Student: The target is an HPt domain-containing protein from an Actinomycetes bacterium: MTRRRAQESAAVQAHITRRQDDLLARAMTMLADCPDDTLPAQVHRLVGTLGTYQLMEASALMRACEGDLQGSGPPPREVAVIRRTTLTSLSEIVAARGAYHEGTSPQ

The starting minibinder is: MTPRMKRIVSLLQAVDPVVDKYIAEIGGDPAELHEVYMRAVEIIMDGVEDGETDDEIFDQVADSIENEQLRDFFIRVIEAR

The two are predicted to dock like this:
């Protein structure tokens, strides 16, 4: 791999990283704000999109969320719990990802 | 960034919505879409290095997609961009 090719690969990786960060931020906003009736479709979409961009832990989390939402539909209280639990887990994935990029700050 | 790196990123930005829209409109297998996306990355990088036009590069990406439905969708999205 030439030095020019290595620099170009780094630019591609930076682009993919920006897409990944944007997708994770949108997933958190969706979990917090999207109406109950569109939530299963949005979660299903995110399984695919996150998986395509190699966010495999986040994609698996969305798949688990999708499973929890299946059937005749949980009552509103259960949907609120599923949202909150899923959002908490996603936030932990995002936090772990940030710590990995440059090692952890002491604080 | 160099002009080459900007061009590579610009071509990738044209591919990104194919993934988003295909999942939203058709529903696809994420593993297949990941493989298609990563192959598109390689084709774009190679094509830019070889001095190919955007059309030549996107034709090669389309040709690399075995799934006919996804390939036709890719072509449609790229032509409409």
């Amino acid at each position: 791999m030439t030095r020019r090719r290595a620099q170009e690969s780094a630019a591609v990786q930076a682009h993919i990283t920006r897409r990944q960060d944007d997708l994770l931020a949108r997933a958190m906003t969706m979990l917090a704000d999207c109406p109950d009736d569109t939530l299963p479709a949005q979660v299903h979409r995110l399984v695919g999109t996150l998986g395509t961009y190699q966010l495999m832990e986040a994609s698996a989390l969305m798949r688990a969320c999708e499973g929890d939402l299946q059937g005749s539909g949980p009552p509103p209280r259960e949907v609120a719990v599923i949202r909150r639990t899923t959002l908490t887990s996603l936030s932990e994935i995002v936090a772990a990802r940030g710590a990995y990029h440059e090692g952890t700050s002491p604080q | 960034m160099t002009p080459r790196m900007k061009r590579i990123v610009s071509l990738l930005q044209a591919v990104d919505p194919v993934v988003d829209k295909y999942i939203a409109e058709i529903g696809g297998d994420p593993a297949e879409l990941h493989e298609v996306y990563m192959r598109a990355v390689e084709i774009i990088m190679d094509g830019v290095e070889d001095g190919e036009t955007d059309d030549e590069i996107f034709d090669q990406v389309a040709d690399s997609i075995e799934n006919e439905q996804l390939r036709d969708f890719f072509i449609r999205v790229i032509e409409a961009r």

How does it sit?

Tutor: Its first helix runs along target Glu8, His15 and Arg19. Its second covers target Val12, Ile16 and Thr52, and brings acidic side chains to target Arg5. All structures and outcomes here are computed; no binder has been made or tested.

Student: Binder Arg4 pairs with target Glu8, Leu12 touches target Val12 and His15, and Leu33 meets target Thr52. What about Arg4Phe, Leu12Phe and Leu33Met?

Tutor: That design is much less likely to bind, by the model, and has no reliable placement. Phe12 may crowd the interface, though no mutation is isolated.

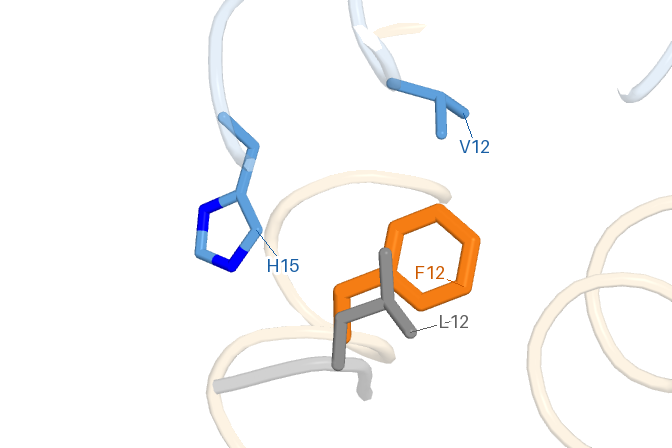
Leu12Phe beside target Val12 and His15, with the old side chain gray, the new orange and target residues blue. These views use one predicted model apiece and draw its polar contacts as dashes; only those that persist from model to model count as bonds in the text.

Student: And Met1Gln, Tyr37Glu and Glu42Asp? The originals respectively graze target Ala11, touch its Ile16 and Tyr53, and pair with its Arg5.

Tutor: Binding is predicted to be less likely. Glu37 hydrogen-bonds to target Tyr53 but leaves its Ile16, and Asp42 hardly reaches its Arg5. Both losses plausibly matter.

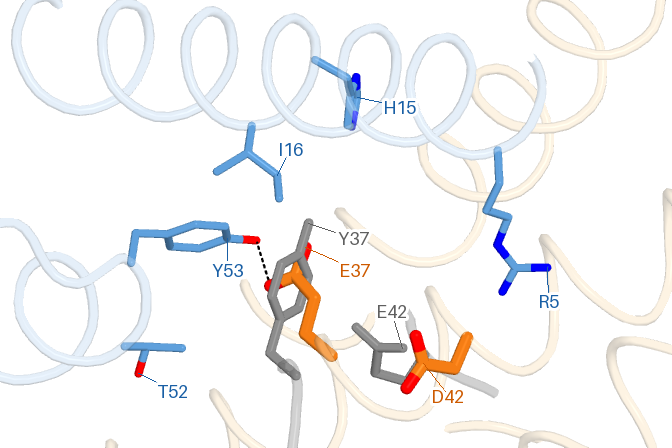
Tyr37Glu and Glu42Asp near target Arg5, Ile16 and Tyr53.

Student: What of Gln13Lys, Met45Asn, Asp63Asn and Glu68Pro? Gln13 touches target His15, Met45 its Arg5, Glu8, Ser9 and Val12, the others nothing steadily.

Tutor: The model finds this more likely to bind, so it becomes the current lead. Lys13 keeps target His15, while Asn45 only brushes the surface. These contacts don't explain the gain.

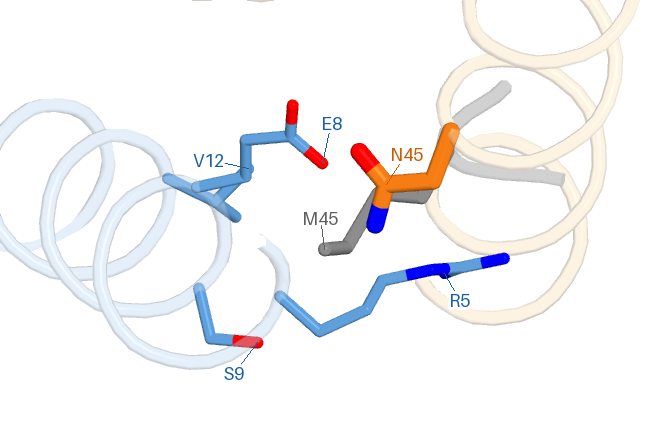
Met45Asn beside target Arg5, Glu8, Ser9 and Val12.

Student: Then Arg4Ser, Asn45Leu and Phe73Thr? Binder Arg4 lies near target Arg4, Asn45 grazes target Arg5 and Val12, and Phe73 has no lasting contact.

Tutor: This is more likely to bind, by the model, and is now the current lead. Ser4 hydrogen-bonds to target Glu8; Leu45 rests against its Arg5, Glu8 and Val12. Reduced repulsion and restored packing may both help.

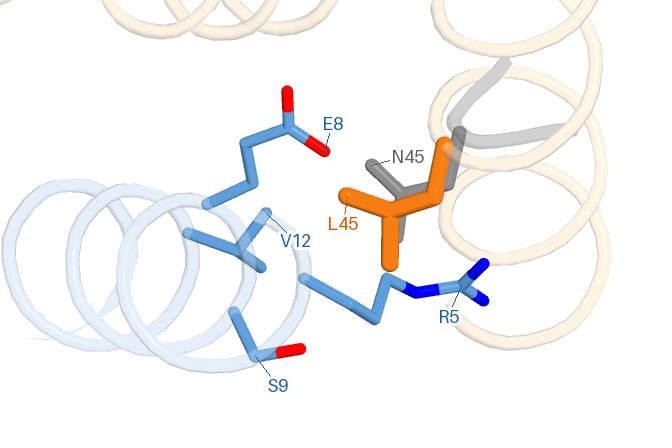
Asn45Leu beside target Arg5, Glu8 and Val12.

Student: How about Met5Phe, Val9Thr and Val41Pro? Met5 touches target Gln7, Glu8 and Ala11, Val9 grazes its His15, and Val41 meets its Val12.

Tutor: Predicted binding becomes far less likely. The binder repositions, with Phe5 by target Ile16 and Tyr53. Proline may disrupt the second helix.

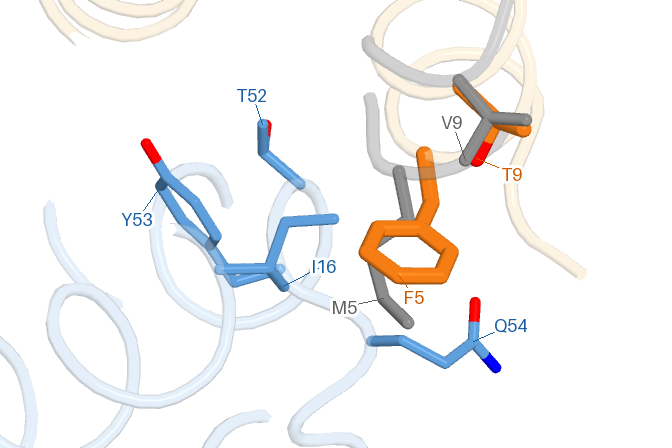
Met5Phe and Val9Thr with target Ile16 and Tyr53, the old binder overlaid on the new pose.

Student: And Asp16Asn, Asp20Ser and Ile23Val? Asp16 hydrogen-bonds to target His15 and Tyr53, Asp20 pairs with its Arg19 and Arg26, and Ile23 covers its Gly48.

Tutor: It is about as likely to bind, by the model, so the current lead stays. The pose changes, with Asn16 by target Glu8 and the other two disengaged, so this says little about the original site.

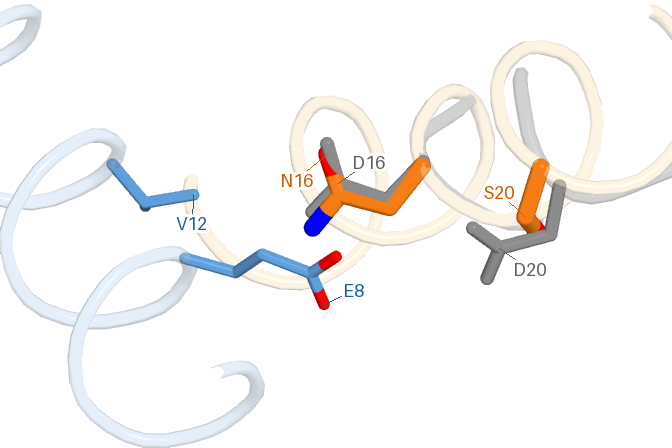
Asp16Asn and Asp20Ser with target Glu8 and Val12, the old binder overlaid on the new pose.

Student: What about Leu12Ile, Val19Ala, His34Arg and Leu45Tyr? Both leucines touch target Val12; Val19 touches target Thr52, whose backbone hydrogen-bonds to binder His34.

Tutor: The model makes binding much less likely. Arg34 loses that bond, and Tyr45 keeps only target Val12. Its bulk may also push binder Ser4 and Ile8 off target Glu8.

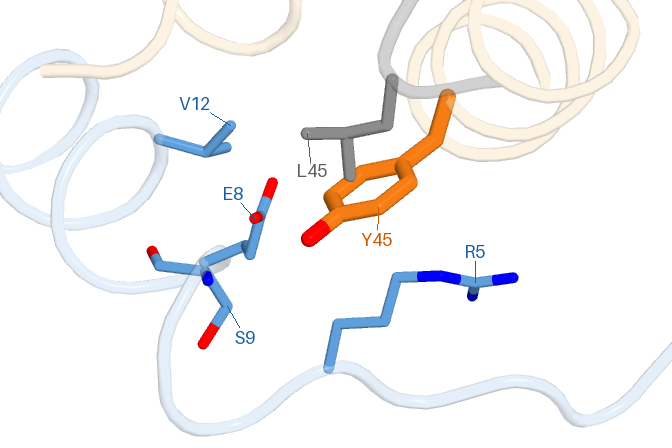
Leu45Tyr beside target Arg5, Glu8 and Val12.

Student: And Asp16His, Ile23Gln and Tyr37Val? Asp16 bonds to target His15 and Tyr53, Ile23 touches its Arg45, Gly48 and Thr49, and Tyr37 its Ile16 and Tyr53.

Tutor: The predicted chance of binding is essentially unchanged, and the current lead stays. His16 keeps both hydrogen bonds and adds packing, perhaps offsetting reduced contact at Gln23 and Val37.

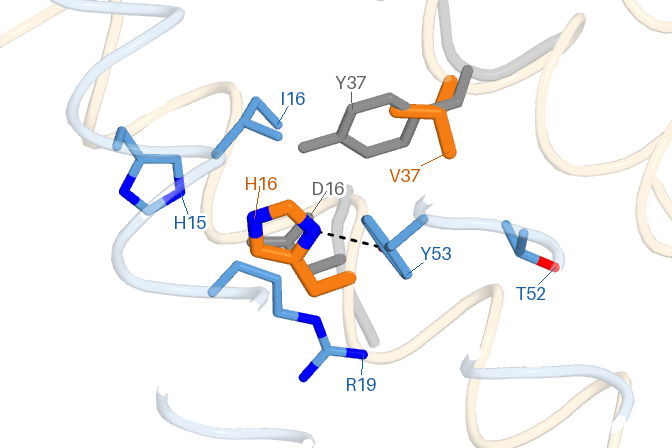
Asp16His and Tyr37Val near target His15, Ile16 and Tyr53.

Student: Lys13 touches target His15, Leu45 its Arg5, Glu8 and Val12, and Glu49 pairs with its Arg5. What do Lys13Ser, Leu45Gln and Glu49Asp do?

Tutor: They leave binding about as likely, by the model, and aren't kept. Gln45 hydrogen-bonds to target Ser9 and Asp49 pairs with its Arg4 and Arg5, possibly balancing binder Ser4's lost hydrogen bond.

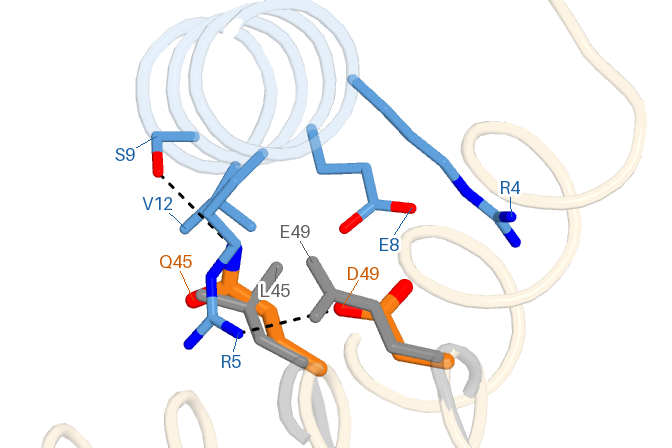
Leu45Gln and Glu49Asp near target Arg4, Arg5 and Ser9.

Student: What of Asp16Ala, Val19Ile, Asp20Glu and Ile23Val, whose originals meet target His15, Thr52, Arg19 and Gly48 respectively?

Tutor: Binding is less likely in the prediction. The binder shifts, pairing Glu20 with target Arg4. Losing Asp16's hydrogen bonds may release the original pose.

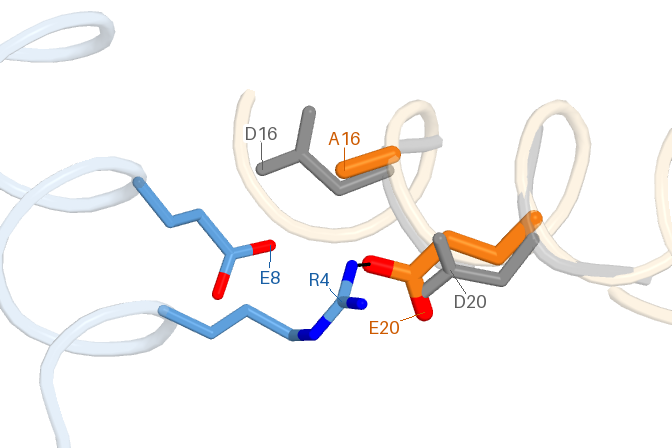
Asp20Glu and Asp16Ala with target Arg4 and Glu8, the old binder overlaid on the new pose.

Student: And Ser4Arg, Met5Tyr, His34Gln and Leu45Trp? His34 bonds to target Thr52; the others all contact target Glu8.

Tutor: By the model, this is far less likely to bind. Positions 4 and 34 lose their hydrogen bonds, and Trp45 lies against target Ala6, Ser9 and Val12. Its size may explain why binder Asp46 loses target Arg5.

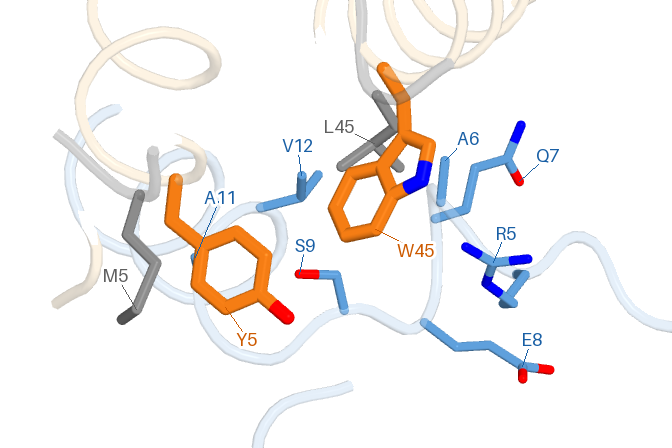
Leu45Trp and Met5Tyr near target Ala6, Ser9, Ala11 and Val12.

Student: How about Ala24Phe, Pro30Tyr, Asp46Ser and Glu49Ala? Ala24 grazes target Arg45, Pro30 covers its Gly48 and Gly51, and both acids pair with its Arg5.

Tutor: Modelled binding is much less likely. The rings add contact, but both salt bridges vanish, which probably costs more.

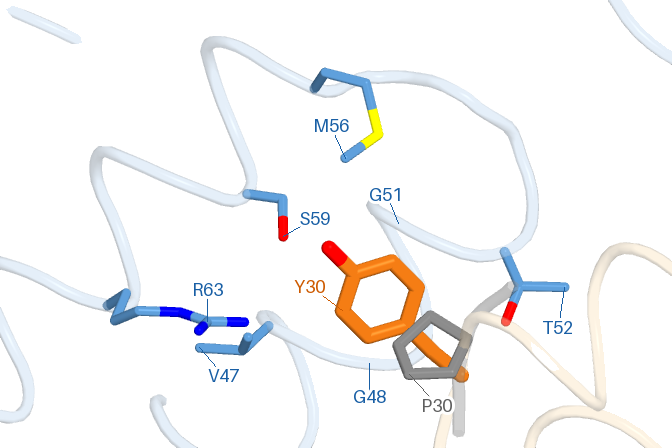
Pro30Tyr near target Val47, Gly48, Gly51 and Met56.

Student: Leu12 and Asp16 contact target His15, and Asp20 its Arg19 and Arg26. What about Leu12Met, Asp16Asn and Asp20Tyr?

Tutor: The model rates it far less likely to bind and finds no dependable pose. Removing two acids beside target arginines may be why.

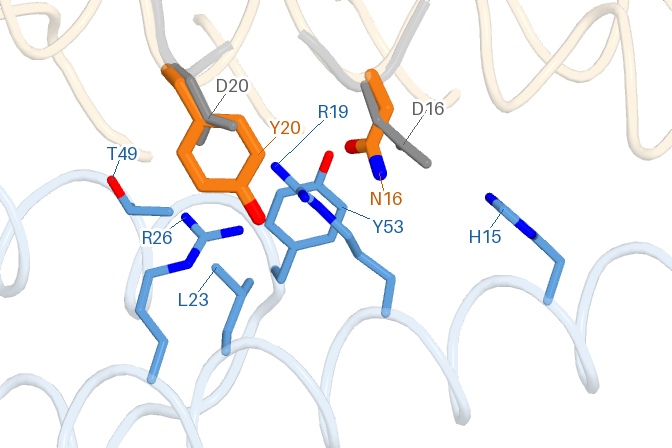
Asp16Asn and Asp20Tyr overlaid on the earlier pose, near target His15, Arg19 and Arg26.

Student: And Ser4Gln, Glu42Gln and Asp46Glu? Ser4 bonds to target Glu8, and both acids to its Arg5.

Tutor: That is less likely to bind, by the model. Gln4 bonds to target Arg4 instead, and both salt bridges disappear, suggesting that geometry matters alongside charge.

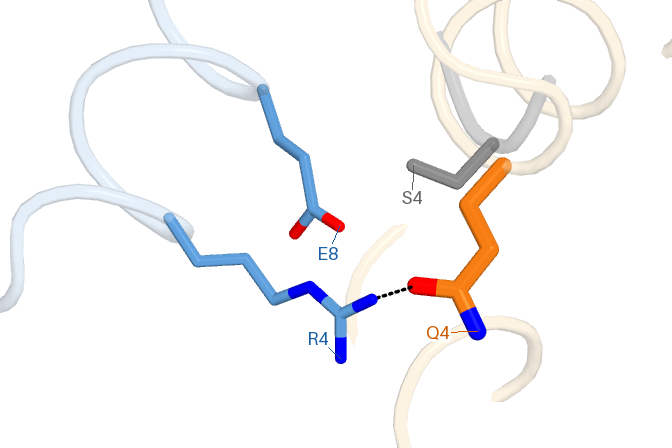
Ser4Gln beside target Arg4 and Glu8.

Student: What of Ile8Phe, Asp20Tyr, Ala24Val and Leu45Gln? Ile8 and Leu45 touch target Glu8, Asp20 pairs with its Arg19 and Arg26, and Ala24 grazes its Arg45.

Tutor: Binding is predicted to be much less likely, with placement uncertain. Gln45 is tolerated in an earlier design, so suspicion falls more on the new rings and lost charge.

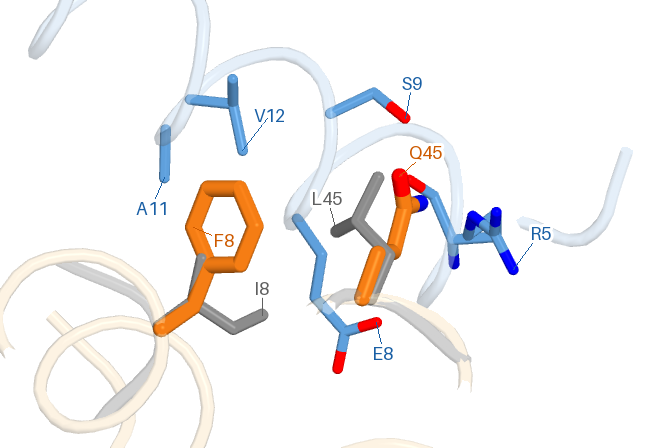
Leu45Gln and Ile8Phe overlaid on the earlier pose, near target Glu8 and Val12.

Student: Then Ser4Val, Asp16Pro, Asp46Lys and Glu49Arg? Ser4 bonds to target Glu8, Asp16 to its His15 and Tyr53, the others to its Arg5.

Tutor: This is far less likely to bind, by the model, and no clear pose emerges. The positive charges probably repel target Arg5, and proline may distort the first helix.

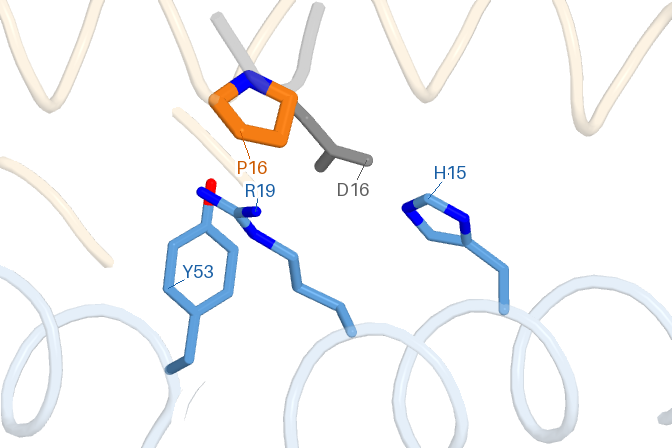
Asp16Pro beside target His15, Arg19 and Tyr53.

Student: And Leu12Asn, Asp16Val, Asp20Glu and Pro30His, whose originals meet target Val12, His15, Arg19 and Gly48 respectively?

Tutor: The computed chance of binding falls sharply, leaving no trustworthy contacts. Lost nonpolar packing at 12 and hydrogen bonding at 16 could both contribute.

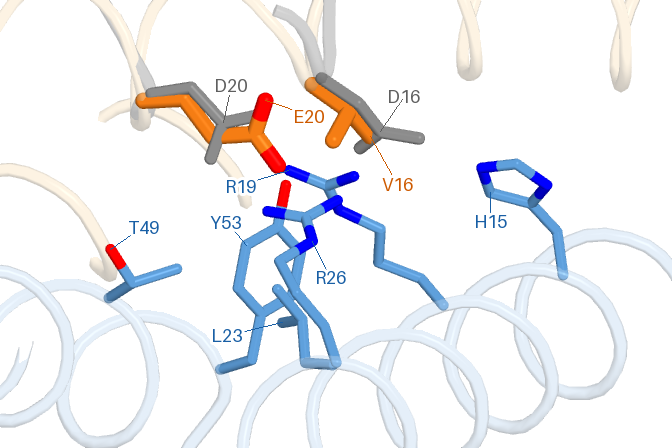
Asp16Val and Asp20Glu overlaid on the earlier pose, near target His15, Arg19 and Arg26.

Student: What about Asp16Phe, Glu42Thr and Glu49Asp? Asp16 bonds to target His15 and Tyr53, and both glutamates to its Arg5.

Tutor: Binding is much less likely, by the model, and the pose is unresolved. Phenylalanine cannot make those hydrogen bonds, nor threonine a salt bridge, which may explain it.

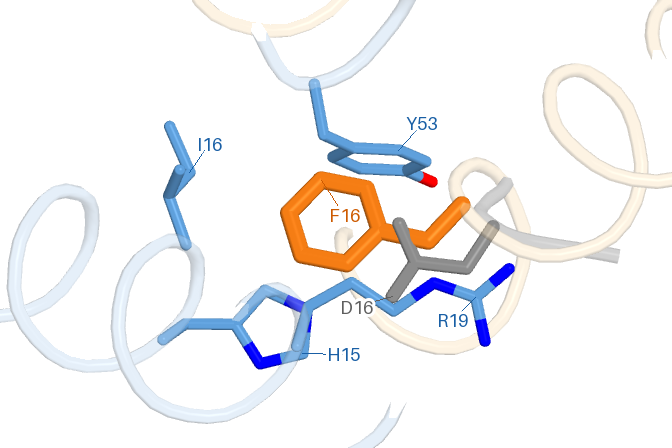
Asp16Phe overlaid on the earlier pose, near target His15, Arg19 and Tyr53.

Student: And Asp16Lys, Val19Ile, Pro30Gln and Leu45Ile? The originals touch target Arg19, Thr52, Gly48 and Val12 respectively.

Tutor: The model finds this far less likely to bind and cannot place it reliably. Lys16 may repel target Arg19, though the other mutations could contribute.

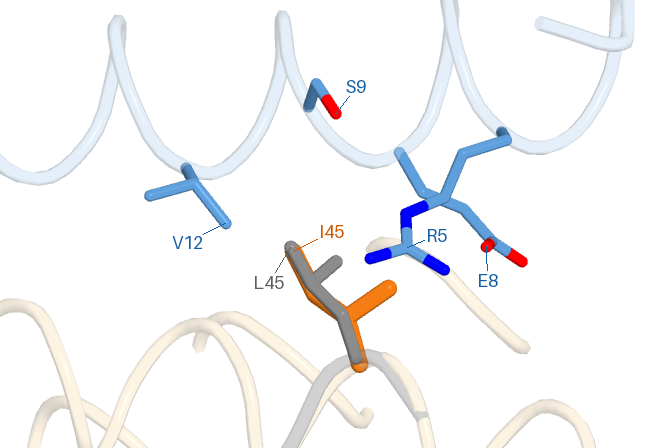
Leu45Ile overlaid on the earlier pose, near target Arg5, Glu8 and Val12.

Student: Which design is best overall?

Tutor: The one carrying Arg4Ser, Gln13Lys, Met45Leu, Asp63Asn, Glu68Pro and Phe73Thr. By the model, it is far more likely to bind than the start, with a confidently predicted interface: MTPSMKRIVSLLKAVDPVVDKYIAEIGGDPAELHEVYMRAVEIILDGVEDGETDDEIFDQVANSIENPQLRDTFIRVIEAR

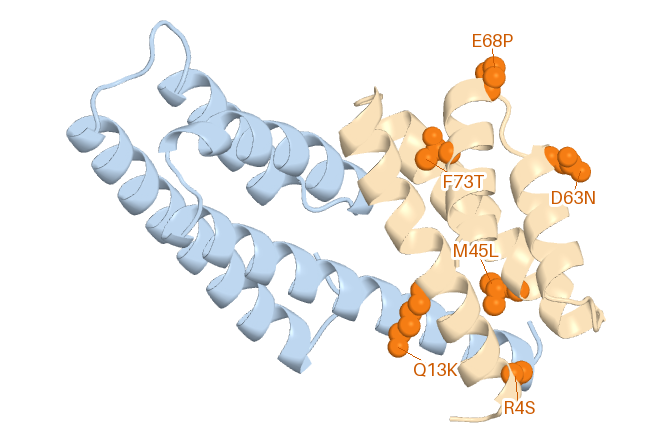
The final complex, target pale blue and binder pale orange, with changed side chains as orange spheres.

Student: So what does this target want from a binder?

Tutor: The predictions favor acids facing its arginines: binder Glu42, Asp46 and Glu49 around target Arg5, and binder Asp20 by target Arg19 and Arg26. Position 16 suits a hydrogen-bonding partner for target His15 and Tyr53, such as aspartate or perhaps histidine. Small, neutral Ser4 bonds to target Glu8, and His34 to the backbone of target Thr52.

For packing, they favor binder Leu12, Val41 and Leu45 around target Val12, Tyr37 against target Ile16 and Tyr53, and Ile23 and Pro30 over target Gly48.

They disfavor aromatic rings at 5, 20 or 45, proline at 16 or 41, and positive charges facing the target's arginines. Since the mutations come in groups, each preference remains an inference.